Designing a minibinder against a Nocardia MmcQ/YjbR protein

The target was an MmcQ/YjbR family DNA-binding protein from Nocardia.

Target sequence: MPAGKITPMSTTGDDVRAYALSLPETTEEFAWQMPIFRVARSLFLTLPDDETSMAVRCPVIDRDELVAAEPAKFWIAPHEANNAWVRVRLAALDDHDELRAIVLDSWKLAAPKRLLDGA

Starting binder: LPIKERFRMPRAKVRELIEKYPASREELTELLAQADKLERDGASDAELEEAFPGVVIVIHEVEEAQ

In silico complex, binder last:
Amino acid sequence: MPAGKITPMSTTGDDVRAYALSLPETTEEFAWQMPIFRVARSLFLTLPDDETSMAVRCPVIDRDELVAAEPAKFWIAPHEANNAWVRVRLAALDDHDELRAIVLDSWKLAAPKRLLDGA
Amino acid sequence: LPIKERFRMPRAKVRELIEKYPASREELTELLAQADKLERDGASDAELEEAFPGVVIVIHEVEEAQ
């Protein structure tokens, strides 16, 4: 029997980094040795040391709905409850399309309006 | 750097921002109190790792609001 292995690709911090840096005016910096990402001057993504999760912007009402619907993917971490951020467990994401949608939504919330519609 | 040291370092920044930005003082004072309580209560390395990104987020949001 041929031994073909197909290993599902799980989402990693490198996947997050690659997509985030593909977005306009997006840069990576380090805050106390943690990767953070800004669009222009606004923070929209952190990538903690463990690389198993990321924090992204998400309106509080939407965040609470996501956490209730998919607690395996989303949770609220300490100090983040009042600031419209959600934690995302990367291994729980279905695919890279889901990753890109989550990252892009956060980027859009942080981006200056000139980047959103060319206006 | 070990997480206990990394968790302490942003607190010096929080103290600076409390002095610099009175409008954010209440939020930052509460953040500092919560961070101090984690260490006082003997939080594990894992608990400190979980809380660390939120401290950084608050610092940066306060700076961005200025």

All structures and outcomes here were predicted by computer, and none was checked at the bench.

The first candidate changed the binder by E50Q/E61T, with no net effect on predicted binding. Both positions lay in helix 3. Glutamine kept E50's hydrogen bond to target W75 and its backbone hydrogen bond to target R87, but gave up the salt bridge to that arginine. The short threonine lost E61's salt bridge to target R57 and hydrogen bond to target W85. Apparently neither charge was essential, but the starting sequence remained the working design.

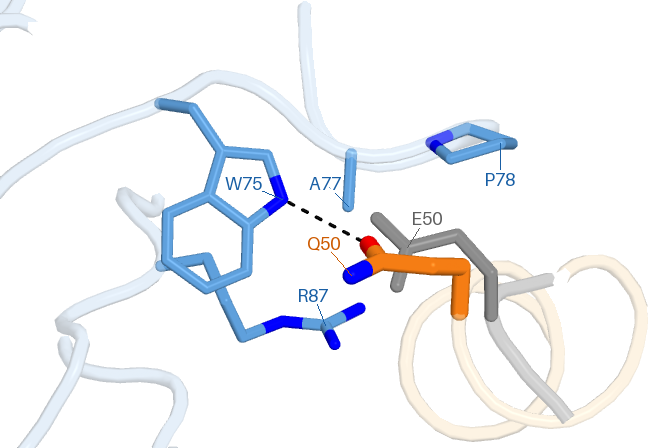
E50Q beside target W75, A77, P78 and R87, with the old side chain gray, the new one orange and target residues blue. Each close-up shows one of several predicted models, with close polar atoms joined by dashes; only those that persist from model to model count as bonds in the text.

In the modelled complex, the M9A variant bound about as favorably as the working design. The methionine in helix 1 rested against target W32, and alanine still reached that ring, suggesting that the longer side chain added little. The change was not kept.

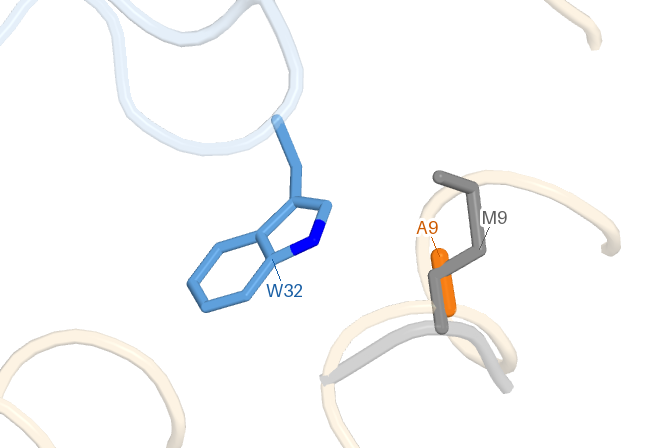
M9A next to target W32.

Under E50K, predicted binding was far worse. The model could not place this candidate reliably, so its contacts were unknown. Lysine put a positive charge where glutamate had paired with target R87. Since neutral glutamine had been tolerated, repulsion seemed a likelier cause than simple loss of the salt bridge.

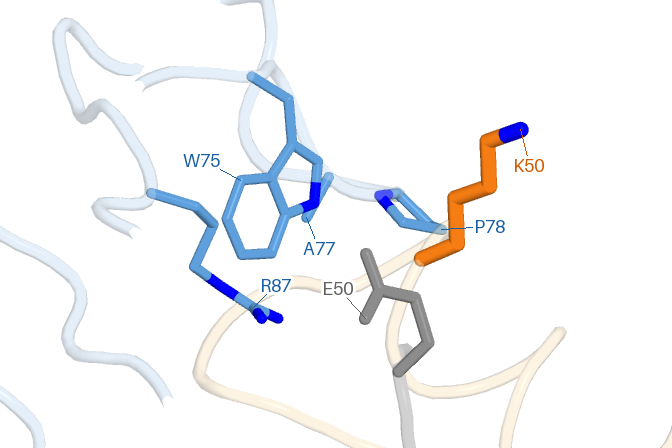
E50K laid onto the earlier design's pose, with target W75, A77, P78 and R87.

L31F/I57Y was computed to be strongly unfavorable for binding. In the working design, L31 in helix 2 touched target H79, while I57 in helix 3 nestled among target T46, E80 and W85. The aromatic replacements may have been too bulky, but no trustworthy complex emerged, and neither change could be blamed alone.

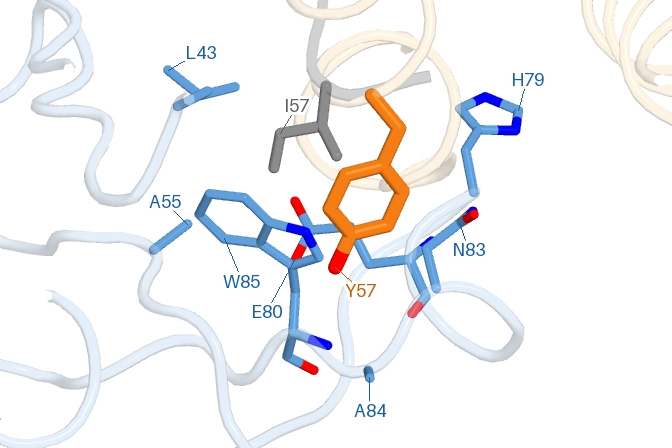
I57Y overlaid on the earlier pose, with target L43, A55, H79, E80, N83, A84 and W85.

Predicted affinity for L31T/V56M was severely compromised. Threonine only grazed target H79. V56 in helix 3 had lain against target W32 and M34, and methionine reached further, to A31, I36, L43 and T46 as well. Meanwhile, binder L1, Q34 and I57 lost contacts with target Q33, H79 and T46, respectively. One reading is that the longer side chain gained neighbors at the expense of the overall fit, though losing the leucine may also have mattered.

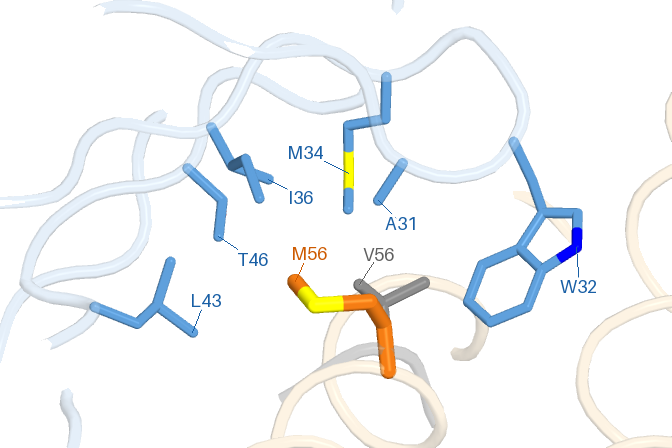
V56M among target A31, W32, M34, I36, L43 and T46.

With R6E, the binder was expected to bind much less tightly. The arginine in helix 1 had donated a hydrogen bond to the backbone of target W32 and leaned on Q33. Glutamate could not donate that bond and hardly reached Q33. Binder L1 also lost its backbone hydrogen bond to Q33, and binder E64 its hydrogen bond to target S42, so the disturbance appeared to spread.

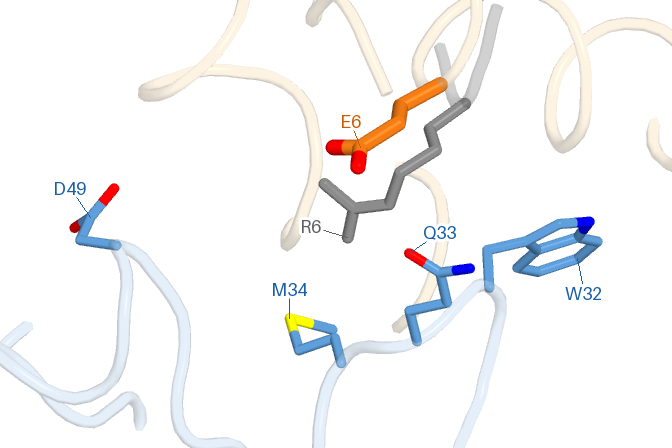
R6E near target W32, Q33, M34 and D49.

The binder was next changed by E27L/L38V, and a large impairment of predicted binding followed. These helix 2 residues had only brushed target N83 and H79, respectively, and the candidate had no dependable placement. The contacts did not explain the loss.

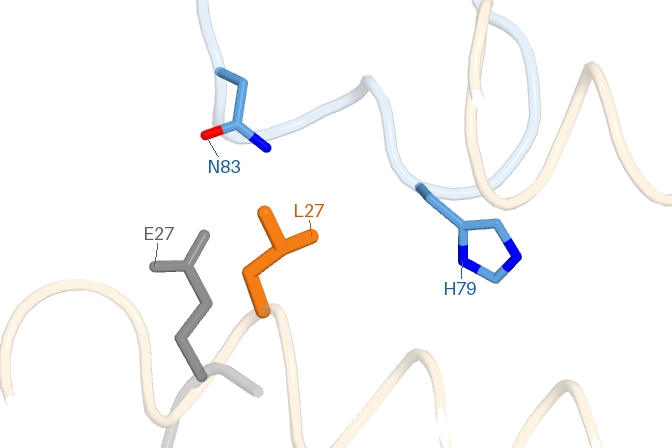
E27L superimposed on the earlier pose, with target H79 and N83.

In simulations of the complex, the F52Y/V56W variant bound far less favorably than the working design. Both original helix 3 residues sat against the nonpolar side chains of target W32 and M34. An added hydroxyl and a much larger ring may have overfilled that patch, but the binding arrangement was too uncertain to tell.

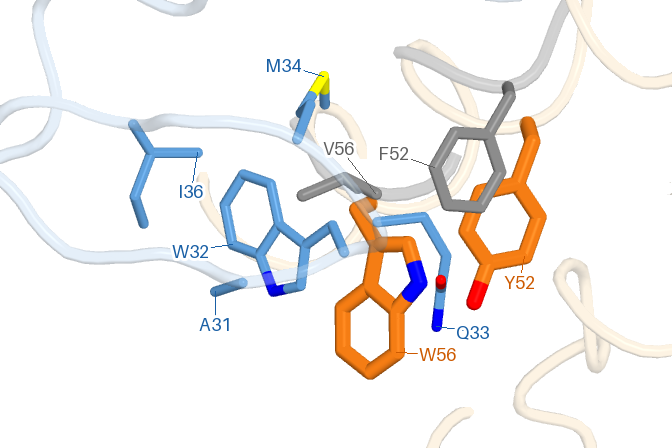
F52Y/V56W with target A31, W32, Q33, M34 and I36.

Under L1M/F52E, modelled binding was much worse. L1, in the binder's N-terminal loop, had held target Q33 through packing and a backbone hydrogen bond, whereas methionine scarcely met it. Glutamate at 52 gave up nearly all of phenylalanine's contact with target W32 and M34, and binder R6 lost its bond to the W32 backbone. A charge on that greasy patch was a plausible culprit, although it was never tested alone.

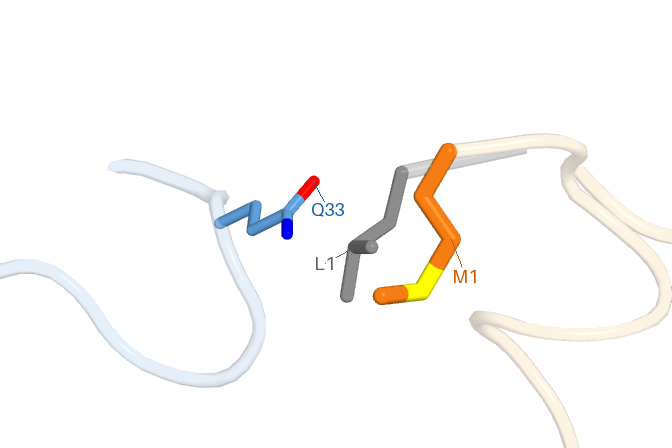
L1M beside target Q33.

P10A was predicted to be favorable for binding. Alanine touched target W32 just as proline had, and binder R6 now settled against that tryptophan too. Proline lacks the backbone NH that a helix uses for hydrogen bonding, so replacing it may have let helix 1 sit more comfortably around the ring. This candidate became the working design.

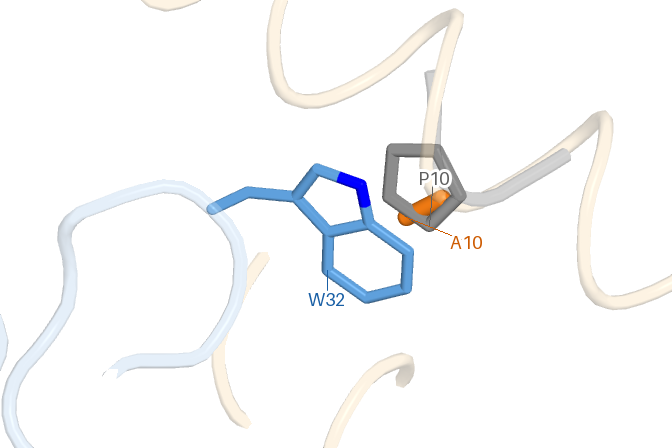
P10A next to target W32.

Computed affinity for M9A, now on top of P10A, was essentially unaltered. Alanine again preserved the contact with target W32, so the neighboring change had apparently created no need for a long side chain here. The working design kept methionine.

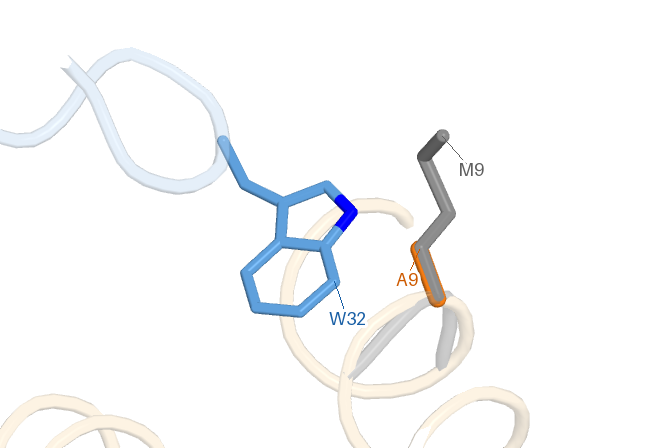
M9A shown with target W32.

With Q34F/H60Y, the binder was expected to bind more tightly. In helix 2, phenylalanine gave up glutamine's hydrogen bond to target H79 but lay against both P78 and H79. In helix 3, tyrosine kept histidine's contacts with target I36 and L43, added A31, and rested along R38 instead of hydrogen bonding to it.

The surroundings shifted as well. Binder E50 reached target A77 but lost its salt bridge to R87, binder G54 gained a backbone hydrogen bond to target E80, and binder I57 met target L43. Binder L31 and A51 came away from target H79 and P78, respectively. Broader aromatic packing may have outweighed the lost polar bonds, though the credit could not be divided between the changes. Both joined P10A in the working design.

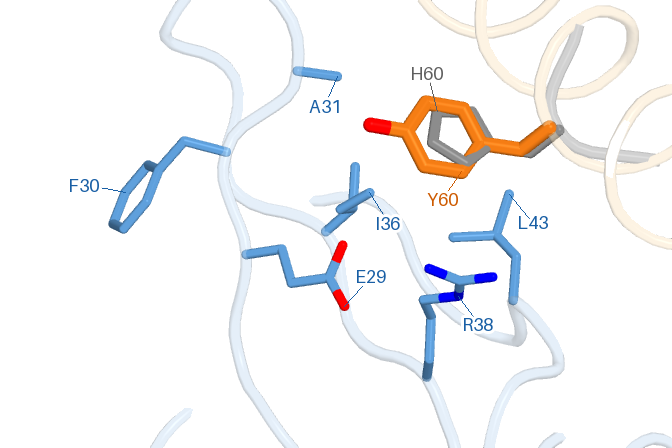
H60Y among target E29, F30, A31, I36, R38 and L43.

Changing the binder by K13L had no net effect on modelled binding. Lysine and leucine at this helix 1 position both leaned on target W32, which suggested that the contact relied on lysine's hydrocarbon stem more than its charge. Lysine stayed.

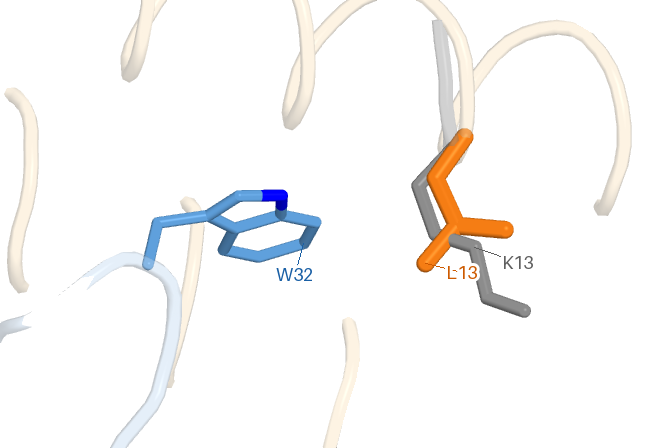
K13L beside target W32.

In the simulated complex, M9A on this newer background bound about as favorably as the working design. Alanine still met target W32, while binder R6 slipped off the ring at no evident cost. The change was again left out.

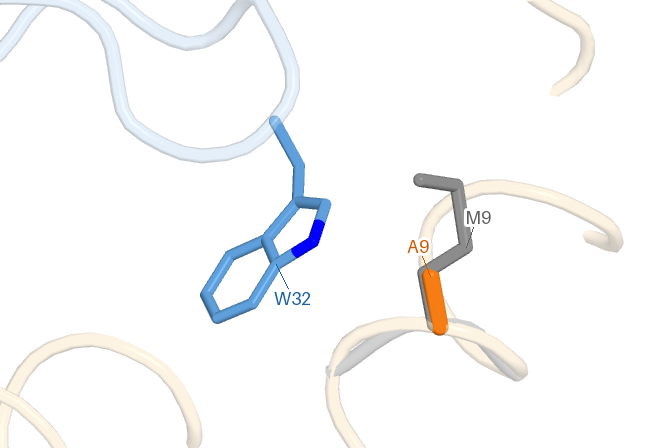
M9A alongside target W32.

Under K13R/E49Q, predicted binding was practically unaffected. Arginine maintained the contact with target W32, as another long stem might. E49 in helix 3 had sat close to the like-charged target D49, and glutamine removed that pairing while making little contact itself. Any repulsion there seemed minor, and neither change was adopted.

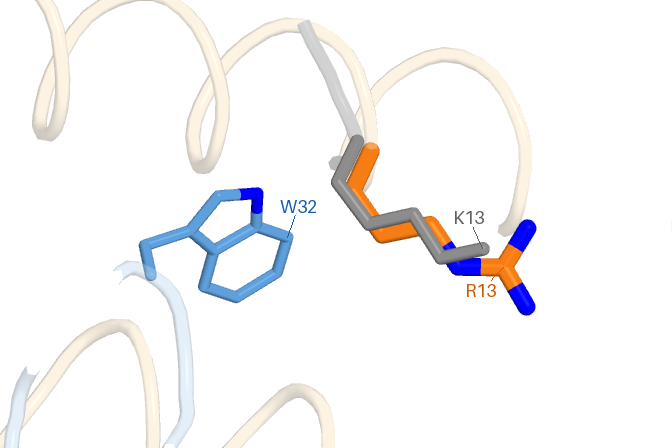
K13R next to target W32.

P53M was computed to be neutral for binding. Methionine took over proline's contacts from helix 3 to target M34, P48 and R87, and binder E49 gained contacts with target P48 and D49, including a hydrogen bond to the D49 backbone. In exchange, binder G54 lost its bond to target E80, binder I57 left target T46, and binder E64 lost its salt bridge to target R38. Gains and losses may have cancelled, and proline was retained.

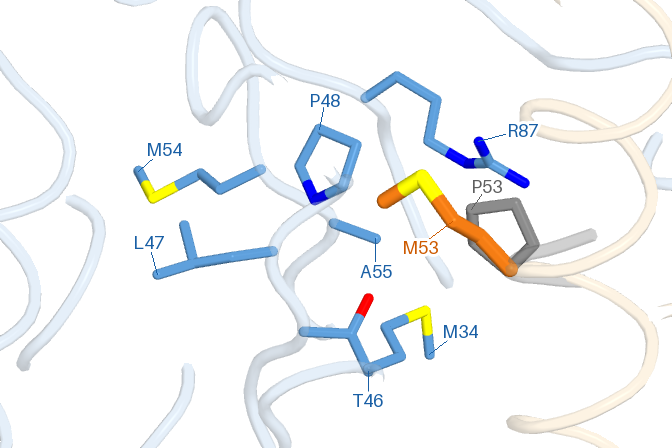
P53M among target M34, T46, L47, P48, M54, A55 and R87.

Predicted affinity for E49H was about the same. Histidine lay against target D49 in place of the like-charge pairing. As with glutamine, removing the acid brought no clear benefit, and the working design stood.

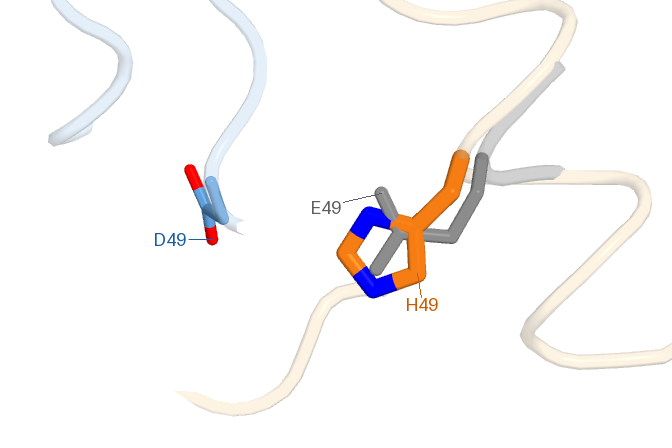
E49H beside target D49.

With P53A, the binder was expected to bind about as tightly as before. Alanine still touched target M34 and P48 but no longer R87, and binder G54 lost its backbone hydrogen bond to target E80. The position seemed to accept nonpolar residues of quite different sizes. Unlike at position 10, removing proline gave no advantage, so the change was set aside.

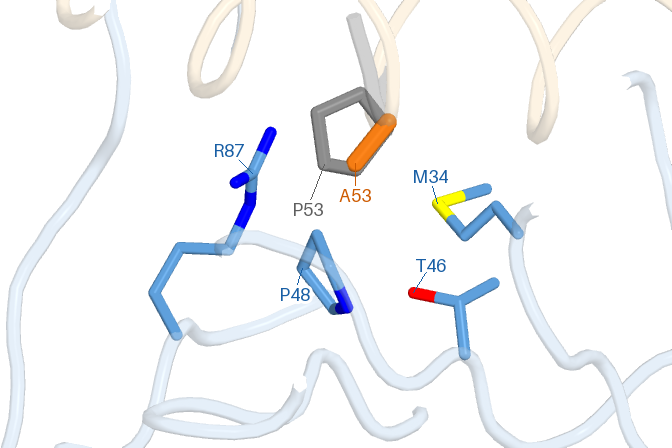
P53A with target M34, T46, P48 and R87.

The binder was changed by E50D/F52Y, and predicted binding was impaired. The shorter aspartate formed a salt bridge with target R87 and kept the backbone hydrogen bond, but lost glutamate's hydrogen bond to target W75 and its packing against W75, A77 and P78. Tyrosine hydrogen bonded to the backbone of target A31 and W32 and stayed on M34, yet lost phenylalanine's packing against W32. The new polar bonds apparently did not repay what was lost, though either change could have been responsible. Neither was kept.

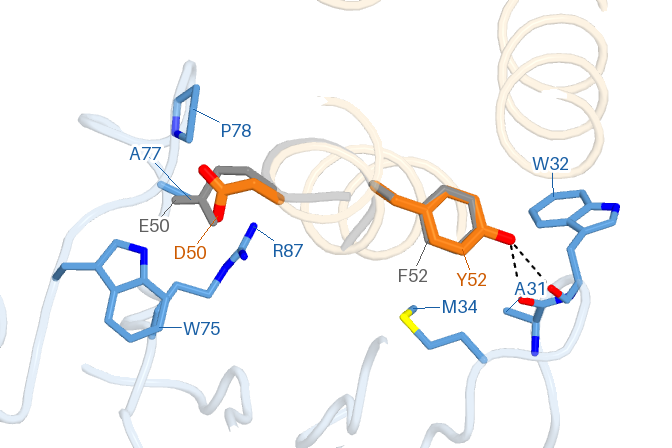
E50D/F52Y with target A31, W32, M34, W75, A77, P78 and R87.

The best design overall carried P10A/Q34F/H60Y. It was predicted to bind far better than the starting binder, and its interface was modelled with confidence.

Final binder: LPIKERFRMARAKVRELIEKYPASREELTELLAFADKLERDGASDAELEEAFPGVVIVIYEVEEAQ

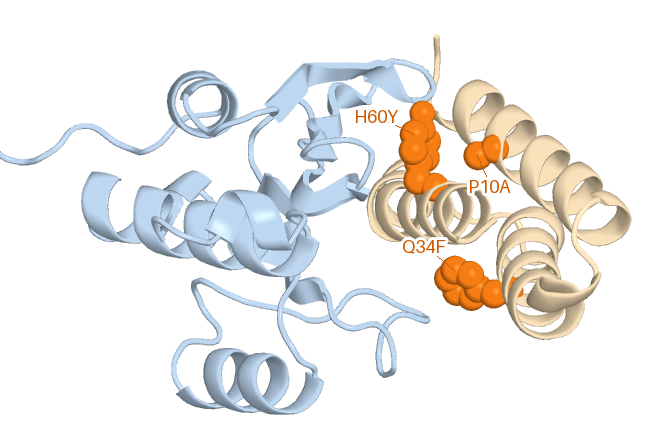
The whole final complex, with the target pale blue, the binder pale orange and the side chains changed by P10A/Q34F/H60Y as orange spheres.

Taken together, the predictions favored a binder that surrounded target W32 and M34 with well-fitted nonpolar surface. Binder F52, V56 and I59 supplied it from helix 3, while helix 1 met W32 with arginine at 6 and did better with alanine than proline at 10. Binder I57 filled the space by target L43, T46 and W85. Aromatic residues at binder 34 and 60 were favored as a pair, facing target P78 and H79 on one side and A31, I36, R38 and L43 on the other.

Among the polar positions, binder 50 suited glutamate or glutamine, both long enough to reach target W75. Binder E61 and E64 paired with target R57 and R38, although candidates lacking either bridge held their ground. Binder positions 9, 13, 49 and 53 tolerated the replacements tried without benefiting from them.

The predictions argued most directly against reversing the charge at binder 6 or 50. With less certainty, because these changes came in pairs, they also disfavored extra bulk at 56 or 57, a hydroxyl or charge at 52, a shorter acid at 50, and the replacements tried at 1, 27, 31 and 38.